Student: A phenylalanine in one of the target's loops lies against two helices of this 76-residue minibinder. The target is archaeal large ribosomal subunit protein uL6, and the site includes both loops and strands.

Target sequence: MAKEIKEIVEIAPKVTVSYENHILTVKGPKGQNVRELYFPGIDISINGSEIVVDTENQKKQFKAMVGTYASHITNMIQGVTDGFEYKMTIVYSHFPMQTKVNGKEFVISNFLGEKKPRIAKIVGETTVKISGNSVTVTGINKEDVGQTTANIEQKTKIKRFDPRVFQDGIYVVNKS

Starting binder: SEEIVERGTELLQAGAEFYREVEAAGLNVPPREVRRMKRRFERVLRELRRRDANPHLQRIIESFIREFDMLLERVQ

A model of the two together, with the target as the first chain:
């Protein structure tokens, strides 16, 4: 008799969920998230106000995958209800960094006095807003918000041998 | 918790501005002024560590503290 490994995710108020052809669609006040969730031996079902992820396979790989899928579903629901917001701050000493959003590009000018701008890609439906030295990255897809933030951080990595450089960069200071 | 993150974020900019001022003065500042700024960073780091909060900000603050130690060698 096999033990069942199960994770349950509550469907928040104002959220509708459908699971068809291995594609989970989560709709809420802020929009919708769509993701293919399929792994042989793992079942996803919707029971009333709950999404159930379970397996009869006791192997660690399957237990880990059930947990991973439950986390993805939780993030999809949180995204369409509360959204995700990562806050960054622009720090410079000698070279006032100039930033702007141009379509799907976050453009960084005058980084360390460089004449050629550095460009970070804004991923998916992620929104980037600039207010002074504050950069706010928001969206309903946690992975896209995270990747956009990482792209911005990676473009301002400092080389250690410039004596006019202190700790110039654009840093993540809060994730919510 | 959000308050300490805000304080730490503001401190990053203050540190960069202080560094610019030291460089503009040709490193002609008393070492005690650098130590004073470093201690502000250390206090925020201790609070973040005590709360086990915001590992990204902790790493950034640790990097700034190391740079203040390097600056101390240059001003002395």
């Amino acid at each position: 008799m096999a033990k069942e490994i199960k994770e349950i995710v509550e469907i928040a108020p104002k959220v509708t969920v459908s699971y068809e052809n291995h594609i989970l669609t989560v709709k809420g006040p802020k929009g919708q998230n769509v993701r293919e969730l399929y792994f042989p031996g793992i079942d996803i079902s919707i029971n009333g106000s709950e999404i159930v992820v379970d397996t009869e396979n006791q192997k660690k790989q399957f237990k880990a995958m059930v947990g991973t899928y439950a986390s993805h579903i939780t993030n999809m629901i949180q995204g369409v209800t509360d959204g995700f917001e990562y806050k960054m701050t622009i720090v410079y000493s000698h070279f006032p960094m100039q930033t702007k959003v141009n379509g799907k590009e976050f453009v960084i000018s005058n980084f360390l006095g460089e004449k050629k701008p550095r460009i970070a890609k804004i991923v998916g439906e992620t929104t980037v807003k600039i207010s002074g030295n504050s950069v706010t990255v928001t969206g309903i897809n946690k992975e896209d918000v995270g990747q956009t933030t990482a792209n911005i951080e990676q473009k301002t990595k400092i080389k250690r041998f410039d004596p006019r450089v202190f700790q110039d960069g654009i840093y993540v200071v809060n994730k919510s | 918790s959000e308050e300490i993150v805000e304080r730490g974020t503001e401190l990053l900019q203050a540190g960069a501005e202080f560094y610019r001022e030291v460089e503009a003065a040709g490193l002609n500042v008393p070492p005690r002024e650098v130590r004073r700024m470093k201690r502000r960073f250390e206090r925020v780091l201790r609070e973040l560590r005590r709360r086990d909060a915001n590992p990204h900000l902790q790493r950034i603050i640790e990097s700034f503290i190391r740079e203040f130690d390097m600056l101390l060698e240059r001003v002395q």

Tutor: That phenylalanine is the target's F166. Every structure and binding effect here is computed, not measured. Residues numbered up to 76 will be the binder's, and higher numbers the target's.

Student: What does E67->R do on the binder's helix 3?

Tutor: It is predicted to improve binding, and the mutant becomes the running best. Glutamate rests against the target's F166 and Q167. Arginine keeps those contacts, reaches F161 and hydrogen-bonds to the backbone of D162. It probably suits this loop because it can donate hydrogen bonds to backbone carbonyls, which glutamate cannot.

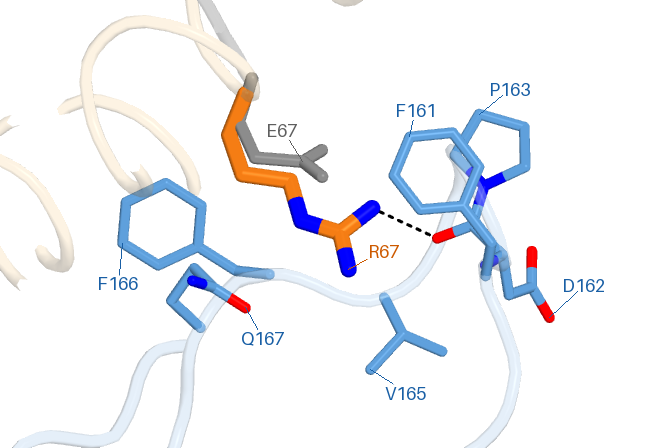
E67->R beside target F161, D162, F166 and Q167, with the old side chain gray, the new one orange and target residues blue. Dashes in these pictures mark polar contacts in a single prediction; only those that persist from model to model count as bonds in the text.

Student: And N54->S, in a binder loop?

Tutor: This swap is also predicted to improve binding, so it is carried forward. Both residues hydrogen-bond to the backbone of target V173. Elsewhere, L12 gains contact with V91 and H56 with V172, while F68 leaves F166. The shorter serine may let the binder settle closer to the strands.

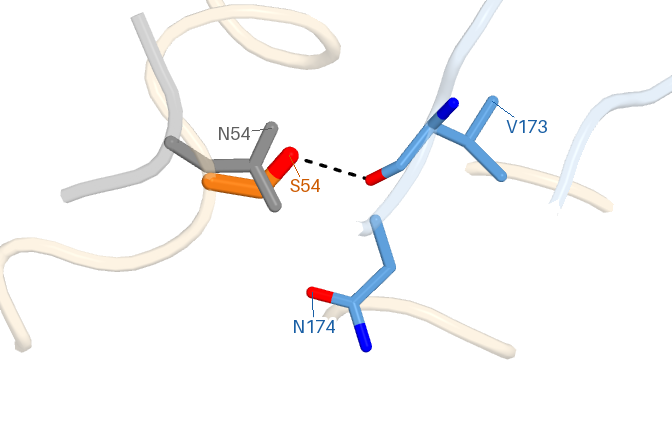
N54->S beside target V173 and N174.

Student: How does L12->F fare on helix 1?

Tutor: It is predicted to impair binding severely. Leucine touches target V91, and phenylalanine adds V173. However, T9 loses T89 and V173, and S54 loses its backbone hydrogen bond. Despite some new contacts elsewhere, the ring seems to displace its neighbors from the strands.

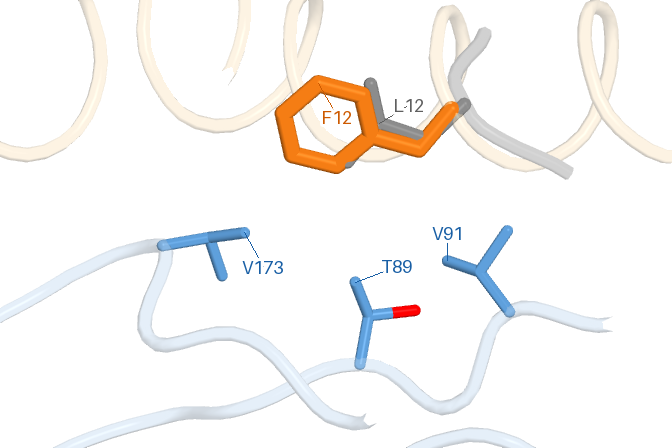
L12->F with target T89, V91 and V173.

Student: What about V5->I, earlier in that helix?

Tutor: Predicted binding is about the same, so valine stays. Either side chain lies against target N174, and the extra carbon finds no new partner.

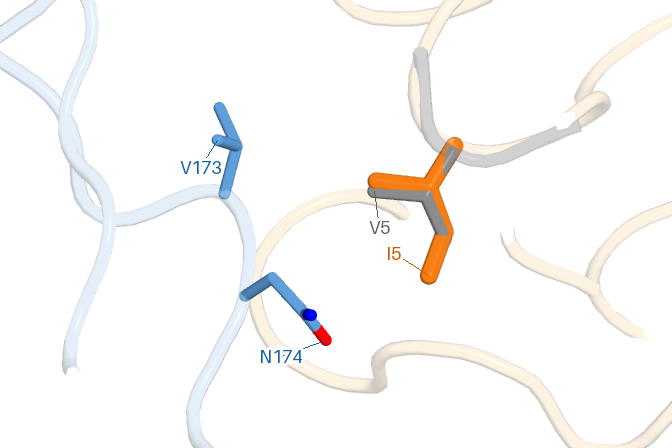
V5->I near target V173 and N174.

Student: What happens with A16->R?

Tutor: The prediction is greatly impaired binding. Alanine on helix 1 sits directly against target F166, whereas the arginine mutant cannot be placed reliably on the target. A space that fits a methyl group probably cannot take a long, charged chain.

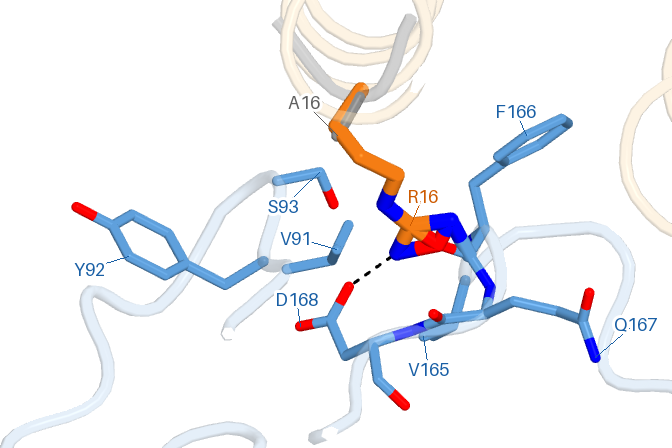
A16->R among target V91, S93, F166 and Q167.

Student: And S63->R on helix 3?

Tutor: It leaves predicted binding essentially unchanged and is not kept. Serine and arginine both hydrogen-bond to target Q167. Q13 gains a hydrogen bond to N133, but L12 loses V91 and R67 loses a bond to the P163 backbone, so the changes may cancel.

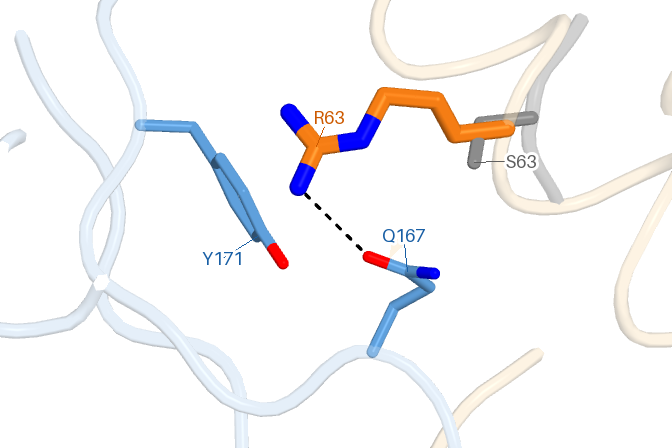
S63->R beside target Q167 and Y171.

Student: What does R74->Y do near the binder's end?

Tutor: Little change in binding is predicted, and arginine remains. Its hydrogen bond to the backbone of target P163 gives way to tyrosine packing against that proline. E23, L27 and M70 pick up contacts, perhaps offsetting R67's lost hold on P163 and Q167.

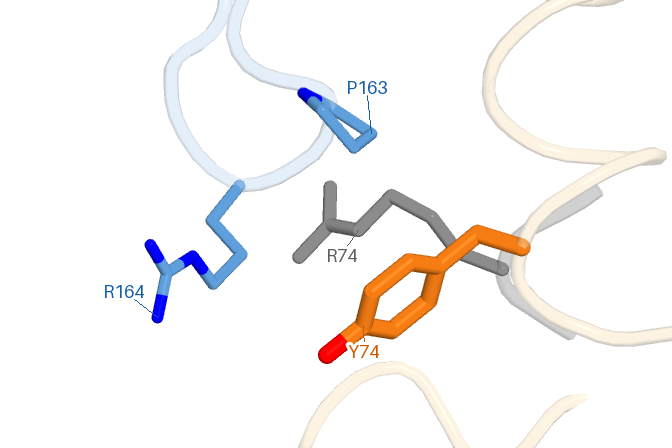
R74->Y near target P163 and R164, with the old binder laid onto the new pose.

Student: How about L57->V on helix 3?

Tutor: That swap is predicted to impair binding sharply. Valine still touches target V173, as leucine does, but V5 loses N174, L12 loses V91, and H56 loses its hydrogen bond to K175. The shorter, branched side chain may change how the helices sit on the strands.

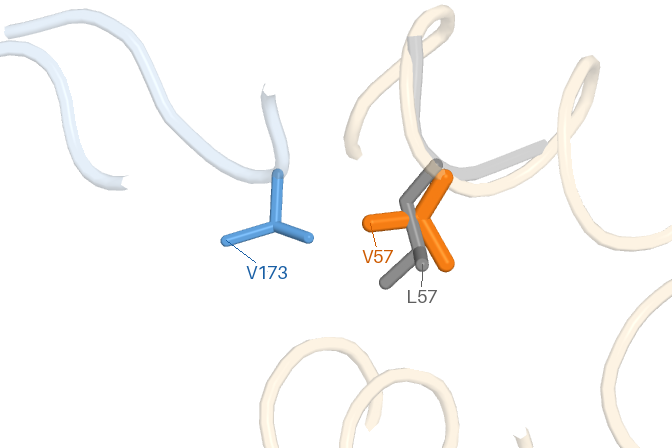
L57->V with target V173.

Student: What comes of F64->N?

Tutor: Predicted binding is badly impaired. The binder's phenylalanine spans target V91, F166 and Q167, while asparagine keeps only F166. V5's contact with N174 and R67's bond to P163 also go. A small polar amide is probably a poor substitute for a broad ring on this largely nonpolar patch.

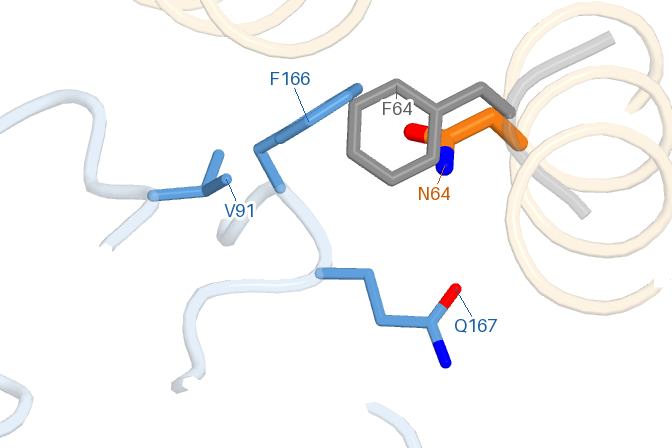
F64->N facing target V91, F166 and Q167.

Student: And L12->W?

Tutor: Tryptophan is predicted to impair binding greatly. Leucine lies against target V91, but this mutant has no dependable bound arrangement from which to read contacts. Together with the phenylalanine mutant, it suggests that position 12 lacks room for an aromatic ring.

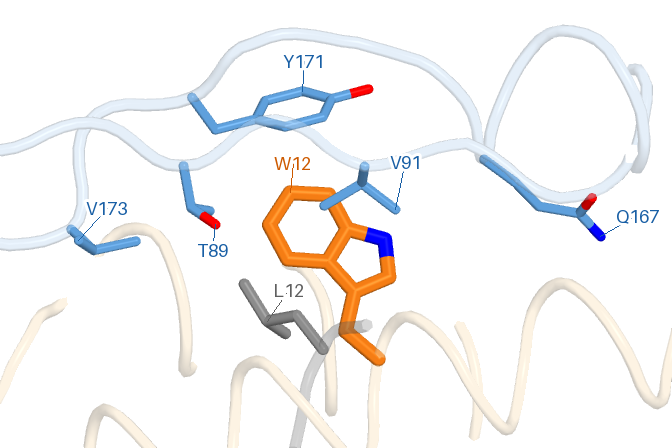
L12->W among target T89, V91, Y171 and V173.

Student: What does I60->V do on helix 3?

Tutor: It is predicted to improve binding, and it joins R67 and S54 in the running best. Both side chains rest on target Y171. Q13 gains a hydrogen bond to N133, while L12 loses V91 and R67 loses Q167. Similar shifts accompany S63->R without benefit, so the contacts do not really explain this gain.

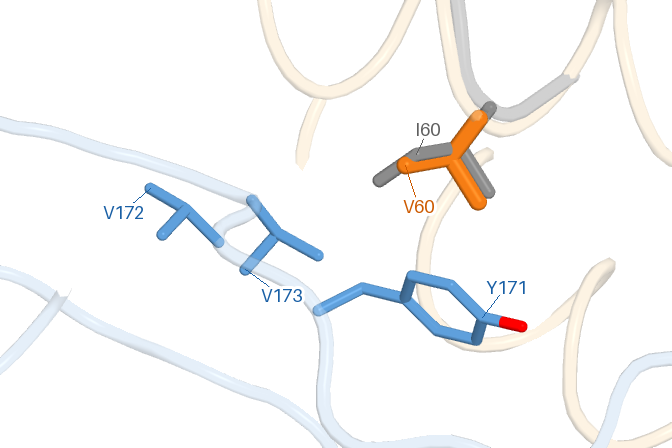
I60->V beside target Y171, V172 and V173.

Student: How does F64->W compare with that running best?

Tutor: It is predicted to impair binding drastically. Phenylalanine now touches target V91, F166, Q167 and Y171, whereas tryptophan yields no trustworthy complex. Since asparagine also fares badly, the site seems to need both a nonpolar surface and a close match in size.

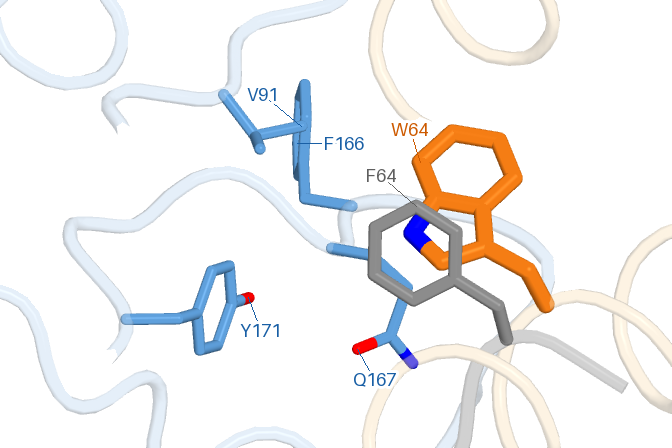
F64->W among target V91, F166, Q167 and Y171.

Student: What about R67->E, which restores the starting residue?

Tutor: The reversal is predicted to impair binding heavily. Arginine at this stage hydrogen-bonds to the backbones of target D162 and V165. Glutamate keeps F166 and bonds to Q167, but gives up those backbone links, and R74 loses its bond to P163. This supports the idea that the loop favors a donor here.

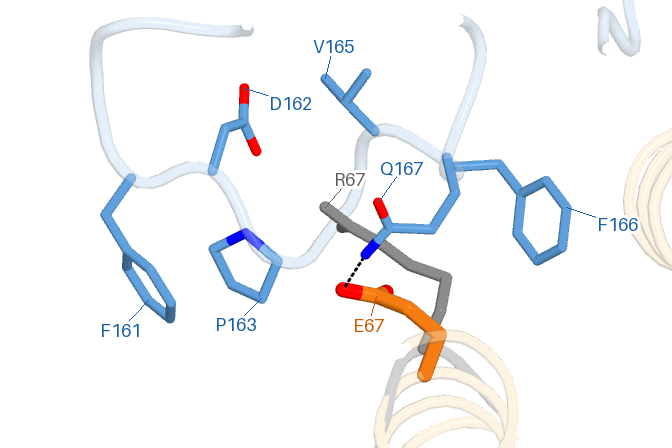
R67->E beside target D162, V165, F166 and Q167.

Student: And T9->F on helix 1?

Tutor: Severely impaired binding is the prediction. Threonine fits against target T89 and V173, but with phenylalanine the binder's placement becomes uncertain. The helix probably runs too close to the strands to admit a ring.

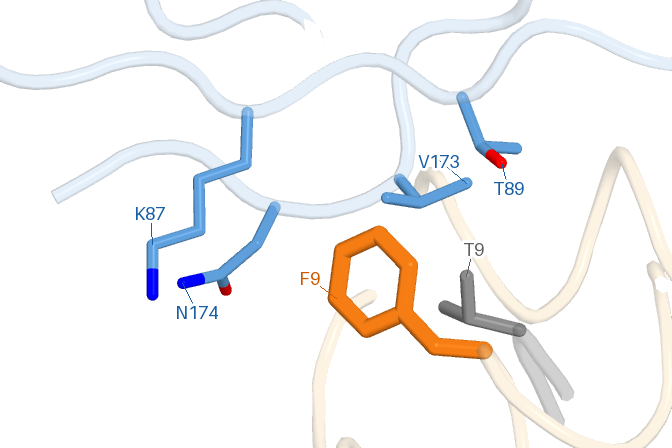
T9->F near target K87, T89, V173 and N174.

Student: What is the effect of Y19->I?

Tutor: It is predicted to impair binding by a wide margin. Tyrosine lays its ring against target F166 and hydrogen-bonds to the P163 backbone. Isoleucine does neither and only grazes Q167. Q13 also loses its bonds to I90 and N133, and A16 leaves F166, suggesting that tyrosine anchors this stretch of helix 1.

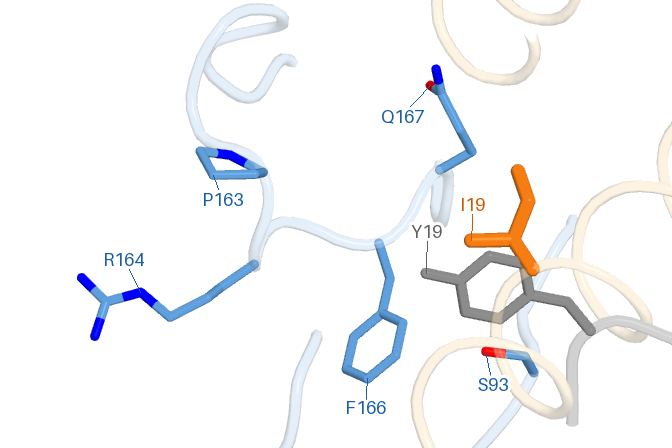
Y19->I with target P163, F166 and Q167.

Student: How about G15->L, a turn earlier?

Tutor: Leucine is predicted to impair binding strongly. Glycine only skims target F166. Leucine reaches Q167, and Y19 and E23 gain contacts, but A16 loses F166, F64 loses V91, and S63 loses its bond to Q167. The added bulk may wedge the center of the interface apart.

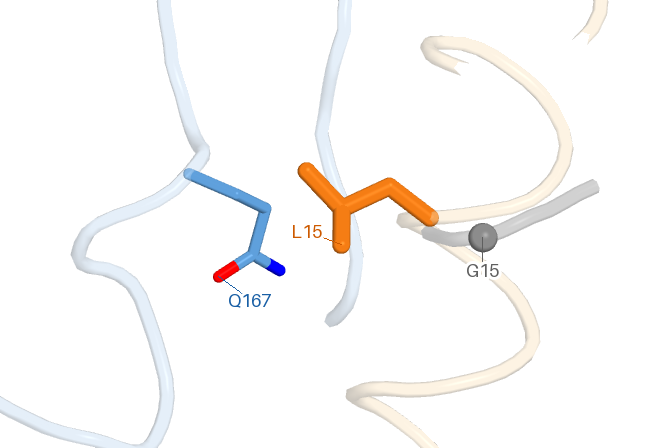
G15->L beside target Q167.

Student: What does T9->A do?

Tutor: It is predicted to impair binding, though less than phenylalanine there. Alanine still touches target T89 and V173, but Q13 loses its bond to N133 and R74 shifts its packing from R164 to P163. Threonine may simply fill the gap best, with alanine too small and phenylalanine too large.

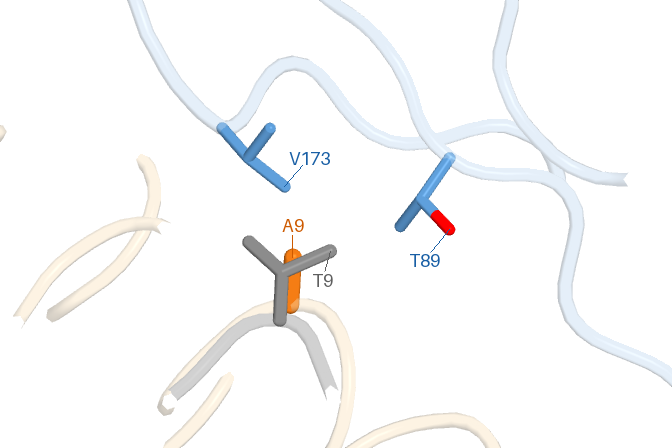
T9->A facing target T89 and V173.

Student: Which design comes out best overall?

Tutor: The one combining E67->R, N54->S and I60->V. Together these swaps are predicted to improve binding greatly over the start, and the interface is modelled with confidence.

Final binder: SEEIVERGTELLQAGAEFYREVEAAGLNVPPREVRRMKRRFERVLRELRRRDASPHLQRVIESFIRRFDMLLERVQ

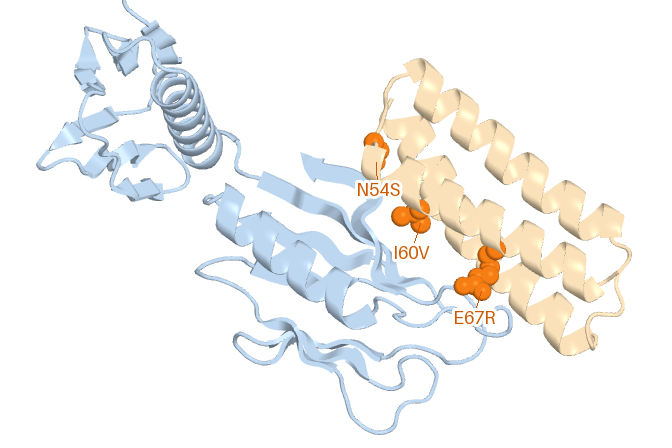
The final complex, with the target pale blue, the binder pale orange and the side chains from E67->R, N54->S and I60->V as orange spheres.

Student: So what does this target want from a binder?

Tutor: The predictions favor surrounding target F166 with phenylalanine at binder position 64, tyrosine at 19 and very small residues at 15 and 16. They also favor hydrogen bonds to that loop's backbone, from Y19 and from arginine rather than glutamate at 67.

Along the strands, they favor modest side chains: threonine at 9, leucine at 12 and 57, serine at 54 and valine at 60, with Q13 supplying hydrogen bonds. Positions 5, 63 and 74 each tolerate the one alternative tried. The changes to avoid are added bulk at 9, 12, 15, 16 or 64, shorter side chains at 9 or 57, and loss of the rings at 19 and 64.